The binder covers a patch of an alphaproteobacterial IS630 family transposase where an acidic loop runs into a helix. A phenylalanine and two leucines give the patch a hydrophobic center, bordered by charged and polar side chains.

Target: MRSGISLRDDFDGEGLRLLARQTKDAAQARRLLALASIYDDGSRSDAARLGRVTLRIVRDWVMRFNARGADGLGRLPVIRRG

Starting antibody Fv: VH: QVQLQESGPGLVKPSETLSLTCTVSGFSVSYGLWHWVRQAPGKGLEWLGVIHGIGAKAYNTPFTSRLTISVDTSKNQFSLKLSSVTAADTAVYYCARSVNRSVPHWGQGTLVTVSS VL: EIVLTQSPDFQSVTPKEKVTITCRASQSISKNLHWYQQKPDQSPKLLIKHASQSASGIPSRFSGSGSGTDFTLTINSLEAEDAATYYCQQFQDTRATFGQGTKLEIK

Predicted complex (target, then binder):
Amino acid sequence: MRSGISLRDDFDGEGLRLLARQTKDAAQARRLLALASIYDDGSRSDAARLGRVTLRIVRDWVMRFNARGADGLGRLPVIRRG
Amino acid sequence: QVQLQESGPGLVKPSETLSLTCTVSGFSVSYGLWHWVRQAPGKGLEWLGVIHGIGAKAYNTPFTSRLTISVDTSKNQFSLKLSSVTAADTAVYYCARSVNRSVPHWGQGTLVTVSS
Amino acid sequence: EIVLTQSPDFQSVTPKEKVTITCRASQSISKNLHWYQQKPDQSPKLLIKHASQSASGIPSRFSGSGSGTDFTLTINSLEAEDAATYYCQQFQDTRATFGQGTKLEIK
Repeated sequence: MRSGISLRDDFDGEGLRLLARQTKDAAQARRLLALASIYDDGSRSDAARLGRVTLRIVRDWVMRFNARGADGLGRLPVIRRG
Repeated sequence: QVQLQESGPGLVKPSETLSLTCTVSGFSVSYGLWHWVRQAPGKGLEWLGVIHGIGAKAYNTPFTSRLTISVDTSKNQFSLKLSSVTAADTAVYYCARSVNRSVPHWGQGTLVTVSS
Repeated sequence: EIVLTQSPDFQSVTPKEKVTITCRASQSISKNLHWYQQKPDQSPKLLIKHASQSASGIPSRFSGSGSGTDFTLTINSLEAEDAATYYCQQFQDTRATFGQGTKLEIK
């Protein structure tokens, strides 16, 4: 199990906040803002609280964002386990 | 090593549009946060706006109606257009790149004078 | 909008003296306050990032401190080449602002 995978280094917190302001998808915006807090040296627990999800879901967001950028954080499947 | 260079006309007539280009070398414009900052003669630094290389942007509030910042990835450039200029827009204009909220990379600046 | 207010606006100083410049933010910005030096006809140069971290290649006589709303730039033994204007800057919530500047002269 890989834990603590780092966010991609071609964005930063202010970059994600700019993306969040431009998106019309409120869930995508919330996910982007949660990841922005990690770029700002926030904990993954703080990001989970900001995103109103579990740490497991935050880890999934990190992996999706690293793979596809903002498009990886679009309409995500509902996670049935918290 | 990232280098930025402003270019464009040094003289613009009142009511016309000021247009500047920043050429980026040593780094892809697609991956950064790119800023325009100006400084009127004898005055302080005034932030104009920021654009991410993929197009997301924010402008300083007084300029939202007159300012356009854009990116041209094929030329590795970003640009500024400021419409309806007056003498108050006379300044040295800098392009810059921020990294984690600080601004370590600046162009050398270009003076733009608004005069008849 | 986060307003940054510097003090003093101007200071005339003797070489080797300790110089202190302050920057006050209108709301808390944690440690997200950065300092720049600008010499006449030159671009700004980053000195201190994140309140207290020295930028690459900056002489050790420059140091920064503070958090929240109150920040200080210190030059411990002023050199003649340090005559310049100094700015604080923040970039939070997609909007940047600069302080109004502090001009240092040697005399």

Residues are numbered sequentially along each chain, without an antibody numbering scheme. All structures and outcomes here are computed, and none is measured. Each round mutates the parent, the best design so far, which stays in place until a variant outranks it.

## Round 1: two arginines

Following heavy-chain R101H + light-chain R95V, the complex shows impaired predicted binding. In the parent, heavy-chain R101 forms salt bridges with target E14 and D40, which a shorter, mostly neutral histidine is unlikely to keep. Removing light-chain R95 should ease repulsion from target R21, but any benefit appears too small. The variant cannot be placed reliably on the target.

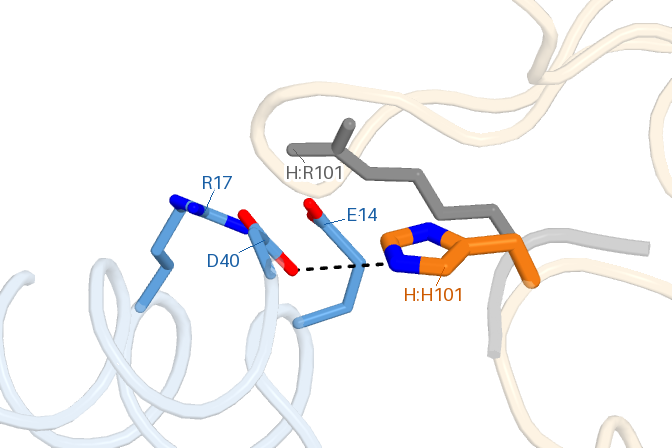
Heavy-chain R101H beside target E14, R17 and D40, with the old side chain gray, the new one orange and target residues blue. Each close-up shows one of several predicted models, with close polar atoms joined by dashes; a bond that most other predictions lack is treated as absent in the text.

## Round 2: leucine, isoleucine and threonine

Relative to the parent, heavy-chain L33S + I54T + light-chain T94M reduces modelled binding. Heavy-chain L33 originally rests against target E14 and G15, heavy-chain I54 against target F11 and L19, and light-chain T94 against target R17, L18 and R21. The new pose is uncertain, but the polar heavy-chain replacements plausibly give up hydrophobic contact, while methionine may crowd the helix.

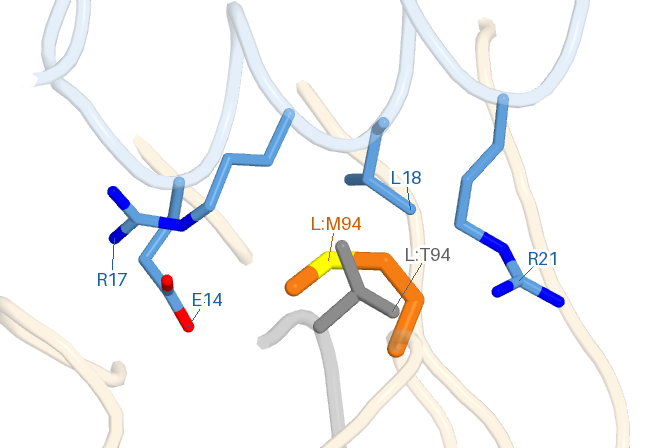
Light-chain T94M with target E14, R17, L18 and R21.

## Round 3: two rings

Heavy-chain H52V + light-chain F91K is expected to weaken the complex. The parent sets heavy-chain H52 against target F11 and light-chain F91 against target E14. Lysine could in principle pair with that glutamate, but losing the two rings may cost more. No dependable pose emerges to test this.

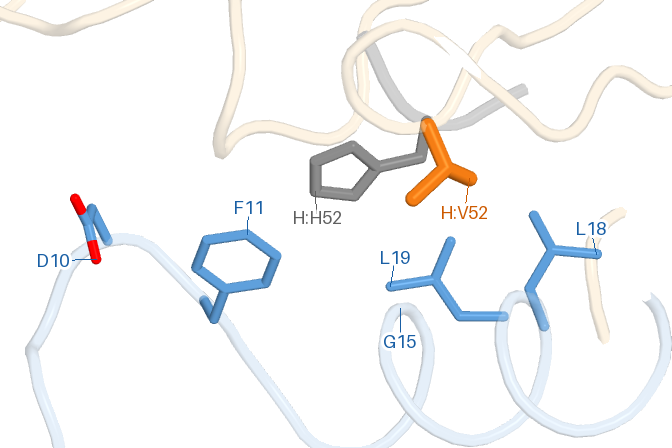
Heavy-chain H52V among target D10, F11, G15, L18 and L19.

## Round 4: arginine, proline and glutamine

Per the model, heavy-chain A56R + N100P + light-chain T94Q severely impairs recognition. The binder's position becomes uncertain. In the parent, heavy-chain N100 has a backbone hydrogen bond with target D12, which proline could disrupt by constraining CDR-H3. Heavy-chain A56 and light-chain T94 both meet target L18, where longer polar side chains may fit poorly.

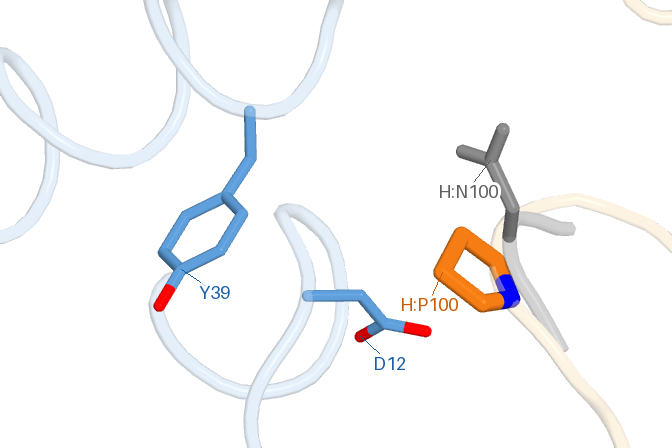
Heavy-chain N100P, overlaid on the parent's pose, near target D12 and Y39.

## Round 5: heavy-chain 31 and 57

With heavy-chain Y31K + K57H, the binder is predicted to bind more readily. Lysine keeps the tyrosine's contact with target D10 and brings a charge that should suit the acidic loop. Heavy-chain H52 also gains a hydrogen bond to the D10 backbone. These changes may outweigh the losses: heavy-chain 57 gives up its backbone hydrogen bond with target Q22, and heavy-chain A56 leaves target L19. This variant becomes the parent.

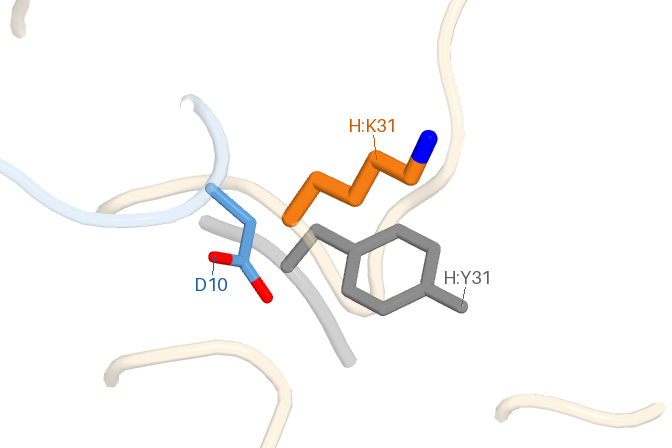
Heavy-chain Y31K next to target D10.

## Round 6: both CDR3 loops

After heavy-chain S98T + V99L + light-chain F91V, computed binding drops sharply. Light-chain V91 loses the ring's contact with target E14, while heavy-chain 98 and 99 go from grazing target D12 to grazing E14. The pose shifts, turning heavy-chain K31 and H52 from target D10 toward D9 and D12, respectively. A bulkier CDR-H3, the missing ring or both could be responsible.

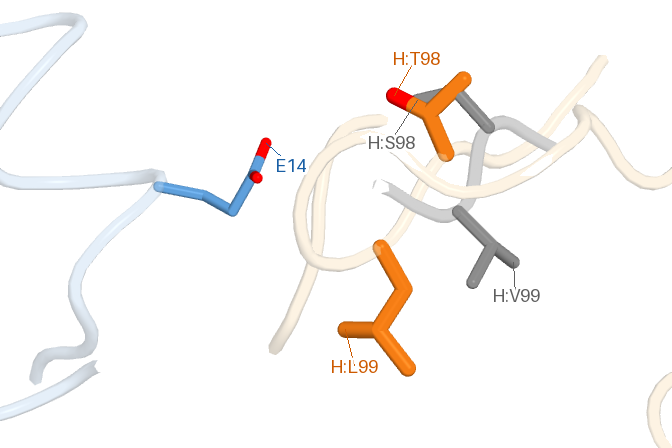
Heavy-chain S98T + V99L near target E14, with the parent overlaid on the new pose.

## Round 7: heavy-chain 57 and 100

The predicted effect of heavy-chain H57T + N100H is to improve binding. Threonine stays at the edge of the interface, brushing target L18, Q22 and now R21. Heavy-chain H100 keeps the backbone hydrogen bond with target D12. The contacts change too little to explain the gain. Both mutations are carried forward.

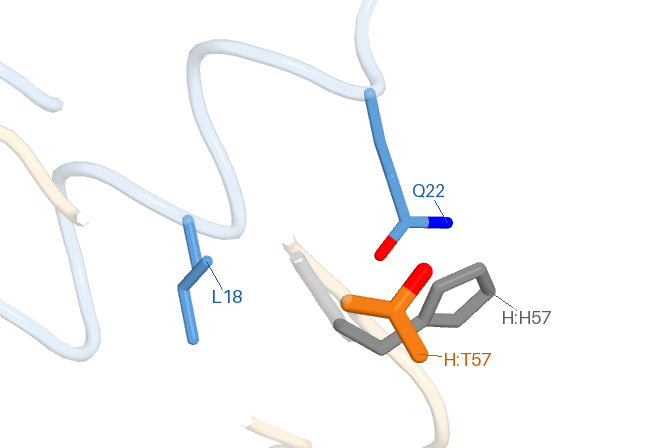
Heavy-chain H57T beside target L18 and Q22.

## Round 8: within CDR-L3

Light-chain F91L + R95K is expected to weaken the complex greatly. Leucine still meets target E14, lysine still puts a positive charge near target R21, and heavy-chain T57 even gains a backbone hydrogen bond with target Q22. These contacts do not account for the drop, though a flat ring may support E14 better than a branched side chain.

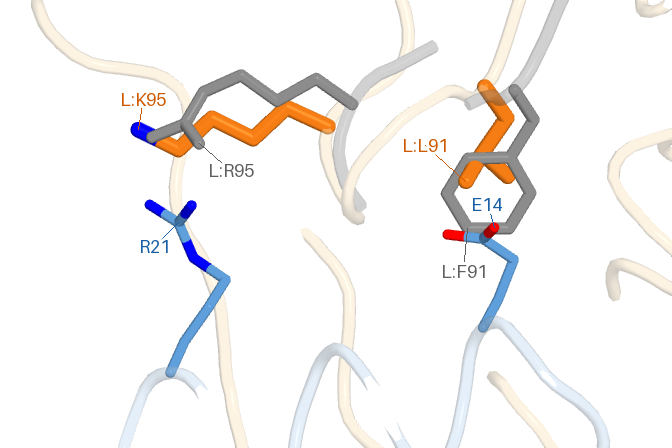
Light-chain F91L + R95K with target E14 and R21.

## Round 9: two threonines

According to the model, heavy-chain T57Y + light-chain T94I strongly impairs recognition. Isoleucine retains threonine's contacts with target E14, R17, L18 and R21. Tyrosine adds a backbone hydrogen bond with target Q22, while heavy-chain A56 loses its packing there. Extra bulk or the loss of the light-chain hydroxyl may matter, but the contacts offer no clear cause.

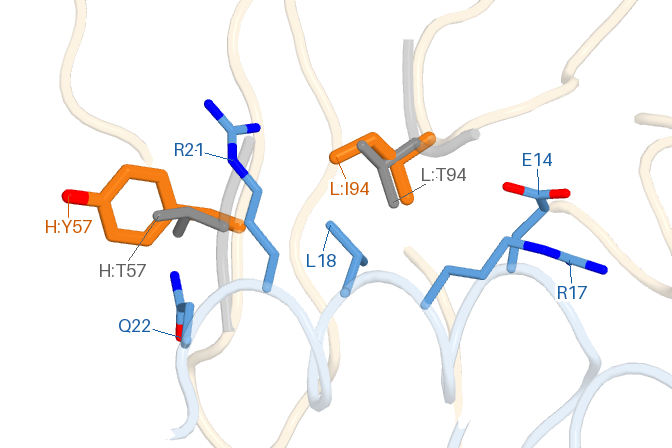
Heavy-chain T57Y + light-chain T94I along target E14, R17, L18, R21 and Q22.

## Round 10: phenylalanine, glycine and isoleucine

Carrying heavy-chain H52F + A58G + light-chain D93I, the binder is predicted to bind far less readily. Its pose is unresolved. Phenylalanine might still meet target F11, but cannot reproduce histidine's hydrogen bond to the target D10 backbone. Glycine may loosen CDR-H2, and isoleucine may disturb the backbone hydrogen bond between light-chain 93 and target E14.

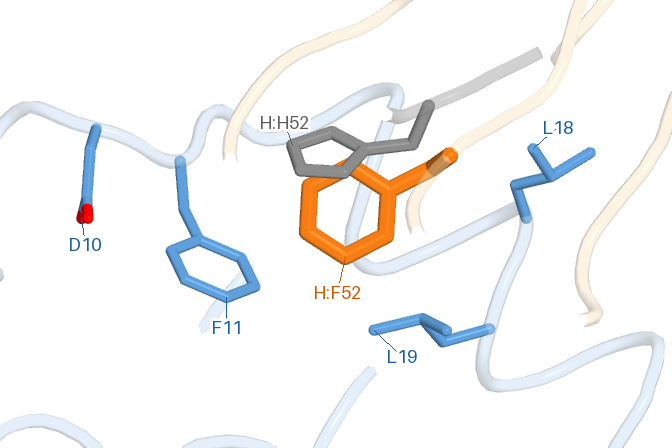
Heavy-chain H52F among target D10, F11, L18 and L19.

## Round 11: CDR-H1 and CDR-L3

Following heavy-chain L33I + light-chain D93G + R95Q, the complex shows much poorer modelled binding. With no trustworthy pose, only the parent's contacts offer clues. Isoleucine branches nearer the backbone than leucine and may sit awkwardly over target E14 and G15. Glycine could loosen the CDR-L3 stretch that holds E14, outweighing any benefit of removing a positive charge near target R21.

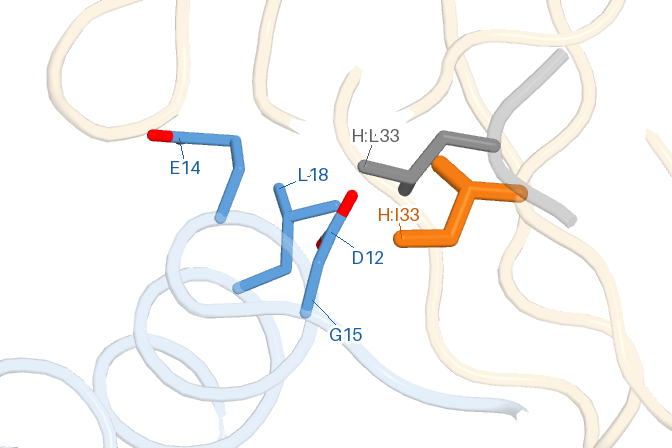
Heavy-chain L33I with target D12, E14, G15 and L18.

## Round 12: heavy-chain 33 and 54

Compared with the parent, heavy-chain L33I + I54V greatly reduces predicted binding. Heavy-chain 33 moves from target E14 and G15 to D10, F11 and D12. The shorter valine no longer holds target F11 or L19, and heavy-chain H52 loses its hydrogen bond to target D10. Both replacements are hydrophobic, which suggests that shape and reach matter here.

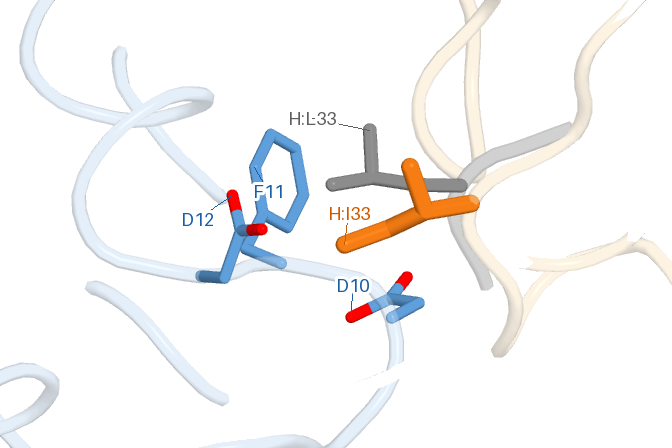
Heavy-chain L33I near target D10, F11 and D12, with the parent overlaid on the new pose.

## Round 13: valine and glycine

Heavy-chain A58V + light-chain T94G is expected to weaken the complex substantially. Valine gains contact with target L18, but heavy-chain V50 loses it. Glycine gives up threonine's packing against target R17, L18 and R21 and its backbone hydrogen bond with E14. The disturbance seems to spread, as heavy-chain H52 loses its bond to target D10 and heavy-chain I54 leaves target F11.

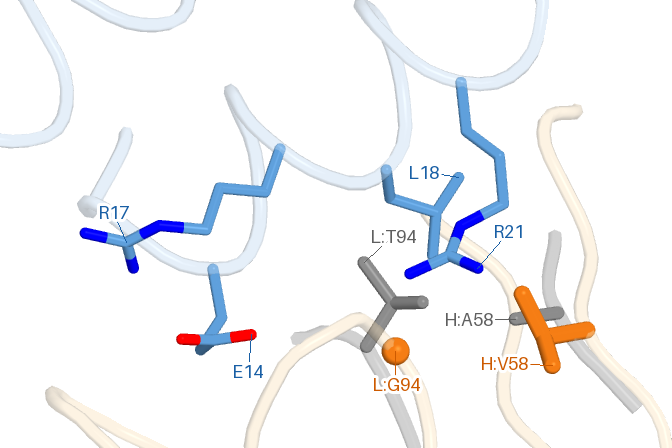
Heavy-chain A58V + light-chain T94G beside target E14, R17, L18 and R21.

## Round 14: the interface rim

In the model, heavy-chain G55L + light-chain Q92H badly impairs recognition. The original residues only skim target Q22 and E14, respectively, yet the variant has no reliable placement. Lost contacts hardly explain this. One possibility is that CDR-H2 needs a backbone conformation that glycine adopts more easily than leucine.

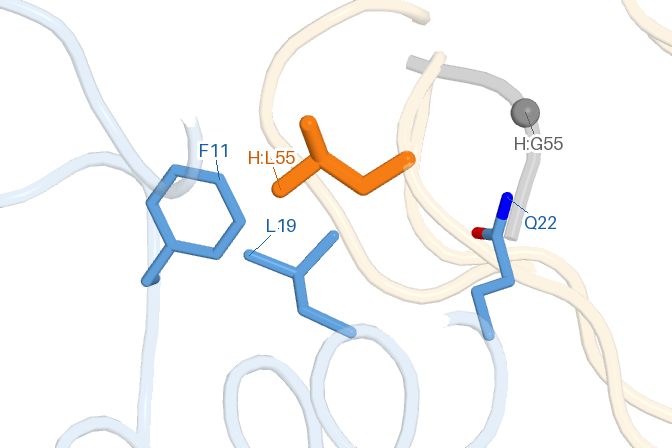
Heavy-chain G55L, overlaid on the parent's pose, near target F11, L19 and Q22.

## Round 15: two alanines and an aspartate

With heavy-chain A56V + A58R + light-chain D93N, the binder is predicted to bind more readily. Valine reaches target L19 as well as L18 and Q22, plausibly filling the hydrophobic patch better, although its backbone hydrogen bond with Q22 goes and heavy-chain I54 leaves L19. The new arginine lies against target R21 despite their like charges, while light-chain R95 is no longer near R21. Asparagine keeps the backbone hydrogen bond with target E14 and removes a negative charge beside it. All three pass into the parent, their separate contributions unknown.

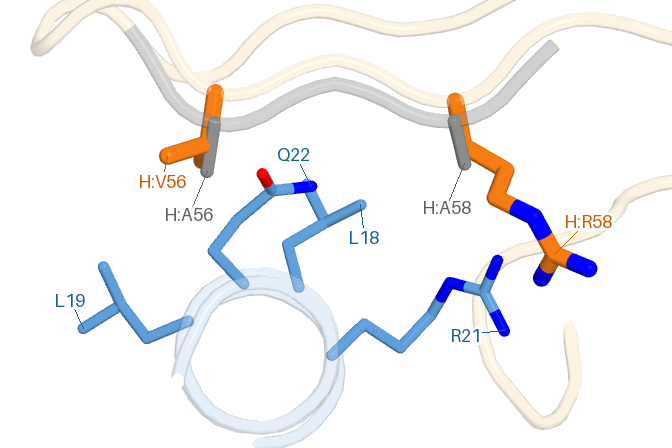
Heavy-chain A56V + A58R with target L18, L19, R21 and Q22.

## Round 16: heavy-chain 52 and 101

After heavy-chain H52A + R101H, computed binding falls steeply. No convincing pose remains. Alanine removes the ring that meets target F11 and bonds to the D10 backbone, while histidine probably cannot replace arginine's salt bridges with target E14 and D40.

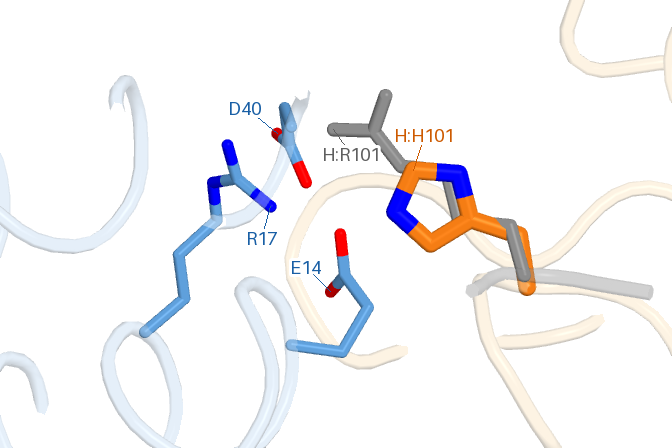
Heavy-chain R101H near target E14, R17 and D40.

## Round 17: asparagine and histidine

The predicted effect of heavy-chain L33N + light-chain F91H is a large loss of binding. Both parent residues lie against target E14, and the leucine also covers G15. Polar replacements may make poorer packing surfaces and cost more to bury, though the variant's structure is too uncertain to confirm it.

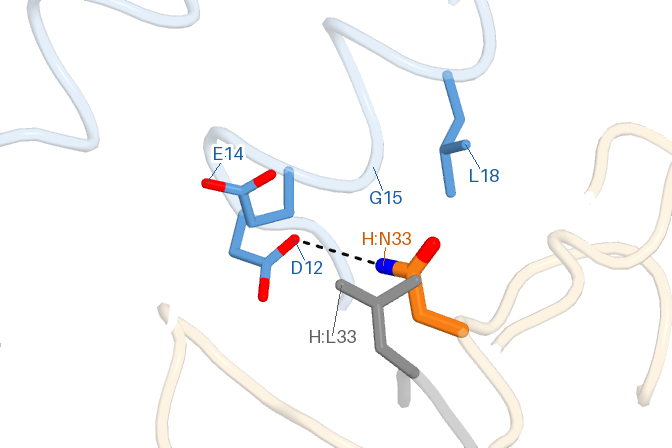
Heavy-chain L33N beside target D12, E14, G15 and L18.

## Round 18: around target E14

Heavy-chain R101H + light-chain F91R is expected to weaken the complex severely. One arginine beside target E14 is removed, and another replaces the ring that contacts it. The model cannot settle on a pose, suggesting that nearby positive charge is no substitute for that ring and an arginine placed to reach both target E14 and D40.

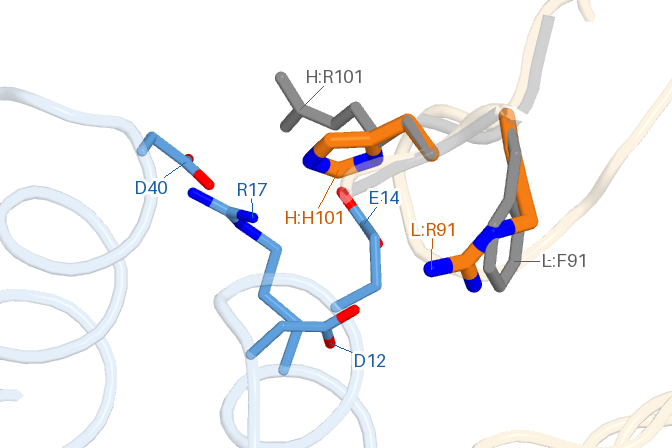
Heavy-chain R101H + light-chain F91R, overlaid on the parent's pose, with target D12, E14, R17 and D40.

## The best design

The round 15 variant ranks highest, far above the start, and its predicted interface is confident. It differs from the start by heavy-chain Y31K + A56V + K57T + A58R + N100H + light-chain D93N.

Final design: VH: QVQLQESGPGLVKPSETLSLTCTVSGFSVSKGLWHWVRQAPGKGLEWLGVIHGIGVTRYNTPFTSRLTISVDTSKNQFSLKLSSVTAADTAVYYCARSVHRSVPHWGQGTLVTVSS VL: EIVLTQSPDFQSVTPKEKVTITCRASQSISKNLHWYQQKPDQSPKLLIKHASQSASGIPSRFSGSGSGTDFTLTINSLEAEDAATYYCQQFQNTRATFGQGTKLEIK

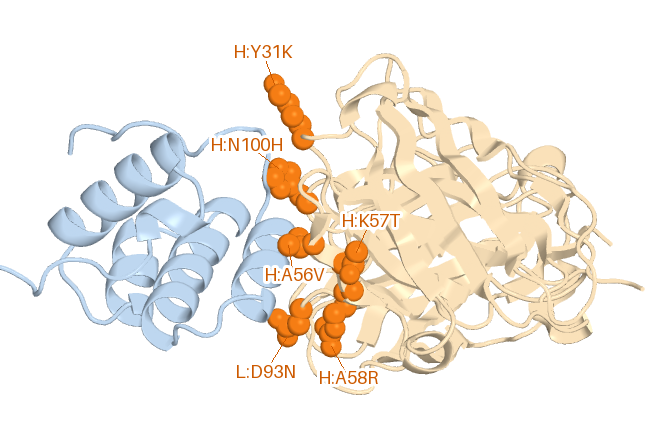
The whole final complex, with the target pale blue, the binder pale orange and side chains that differ from the start as orange spheres.

## What this target wants

The predictions favor a binder that surrounds target E14. Heavy-chain R101 bridges it and D40, heavy-chain L33 and light-chain F91 supply nonpolar packing, and light-chain 93 and 94 add backbone hydrogen bonds. The best design has a neutral asparagine at light-chain 93 and a compact threonine at 94, lying against target R17, L18 and R21.

At the acidic loop, they favor heavy-chain K31 beside target D10 and heavy-chain H52, whose ring both meets F11 and bonds to the D10 backbone. Asparagine or histidine at heavy-chain 100 keeps the backbone bond with target D12. Target F11, L18 and L19 are best covered by aliphatic side chains, here heavy-chain V50, I54 and V56.

The predictions disfavor variants that replace heavy-chain R101 or H52, make the nonpolar contacts polar, add proline to CDR-H3, or add or remove glycine in the contact loops. Even variants with conservative changes at heavy-chain 33 and 54 or light-chain 91 and 94 fare poorly. Because every round combines mutations, these preferences for individual positions remain inferences.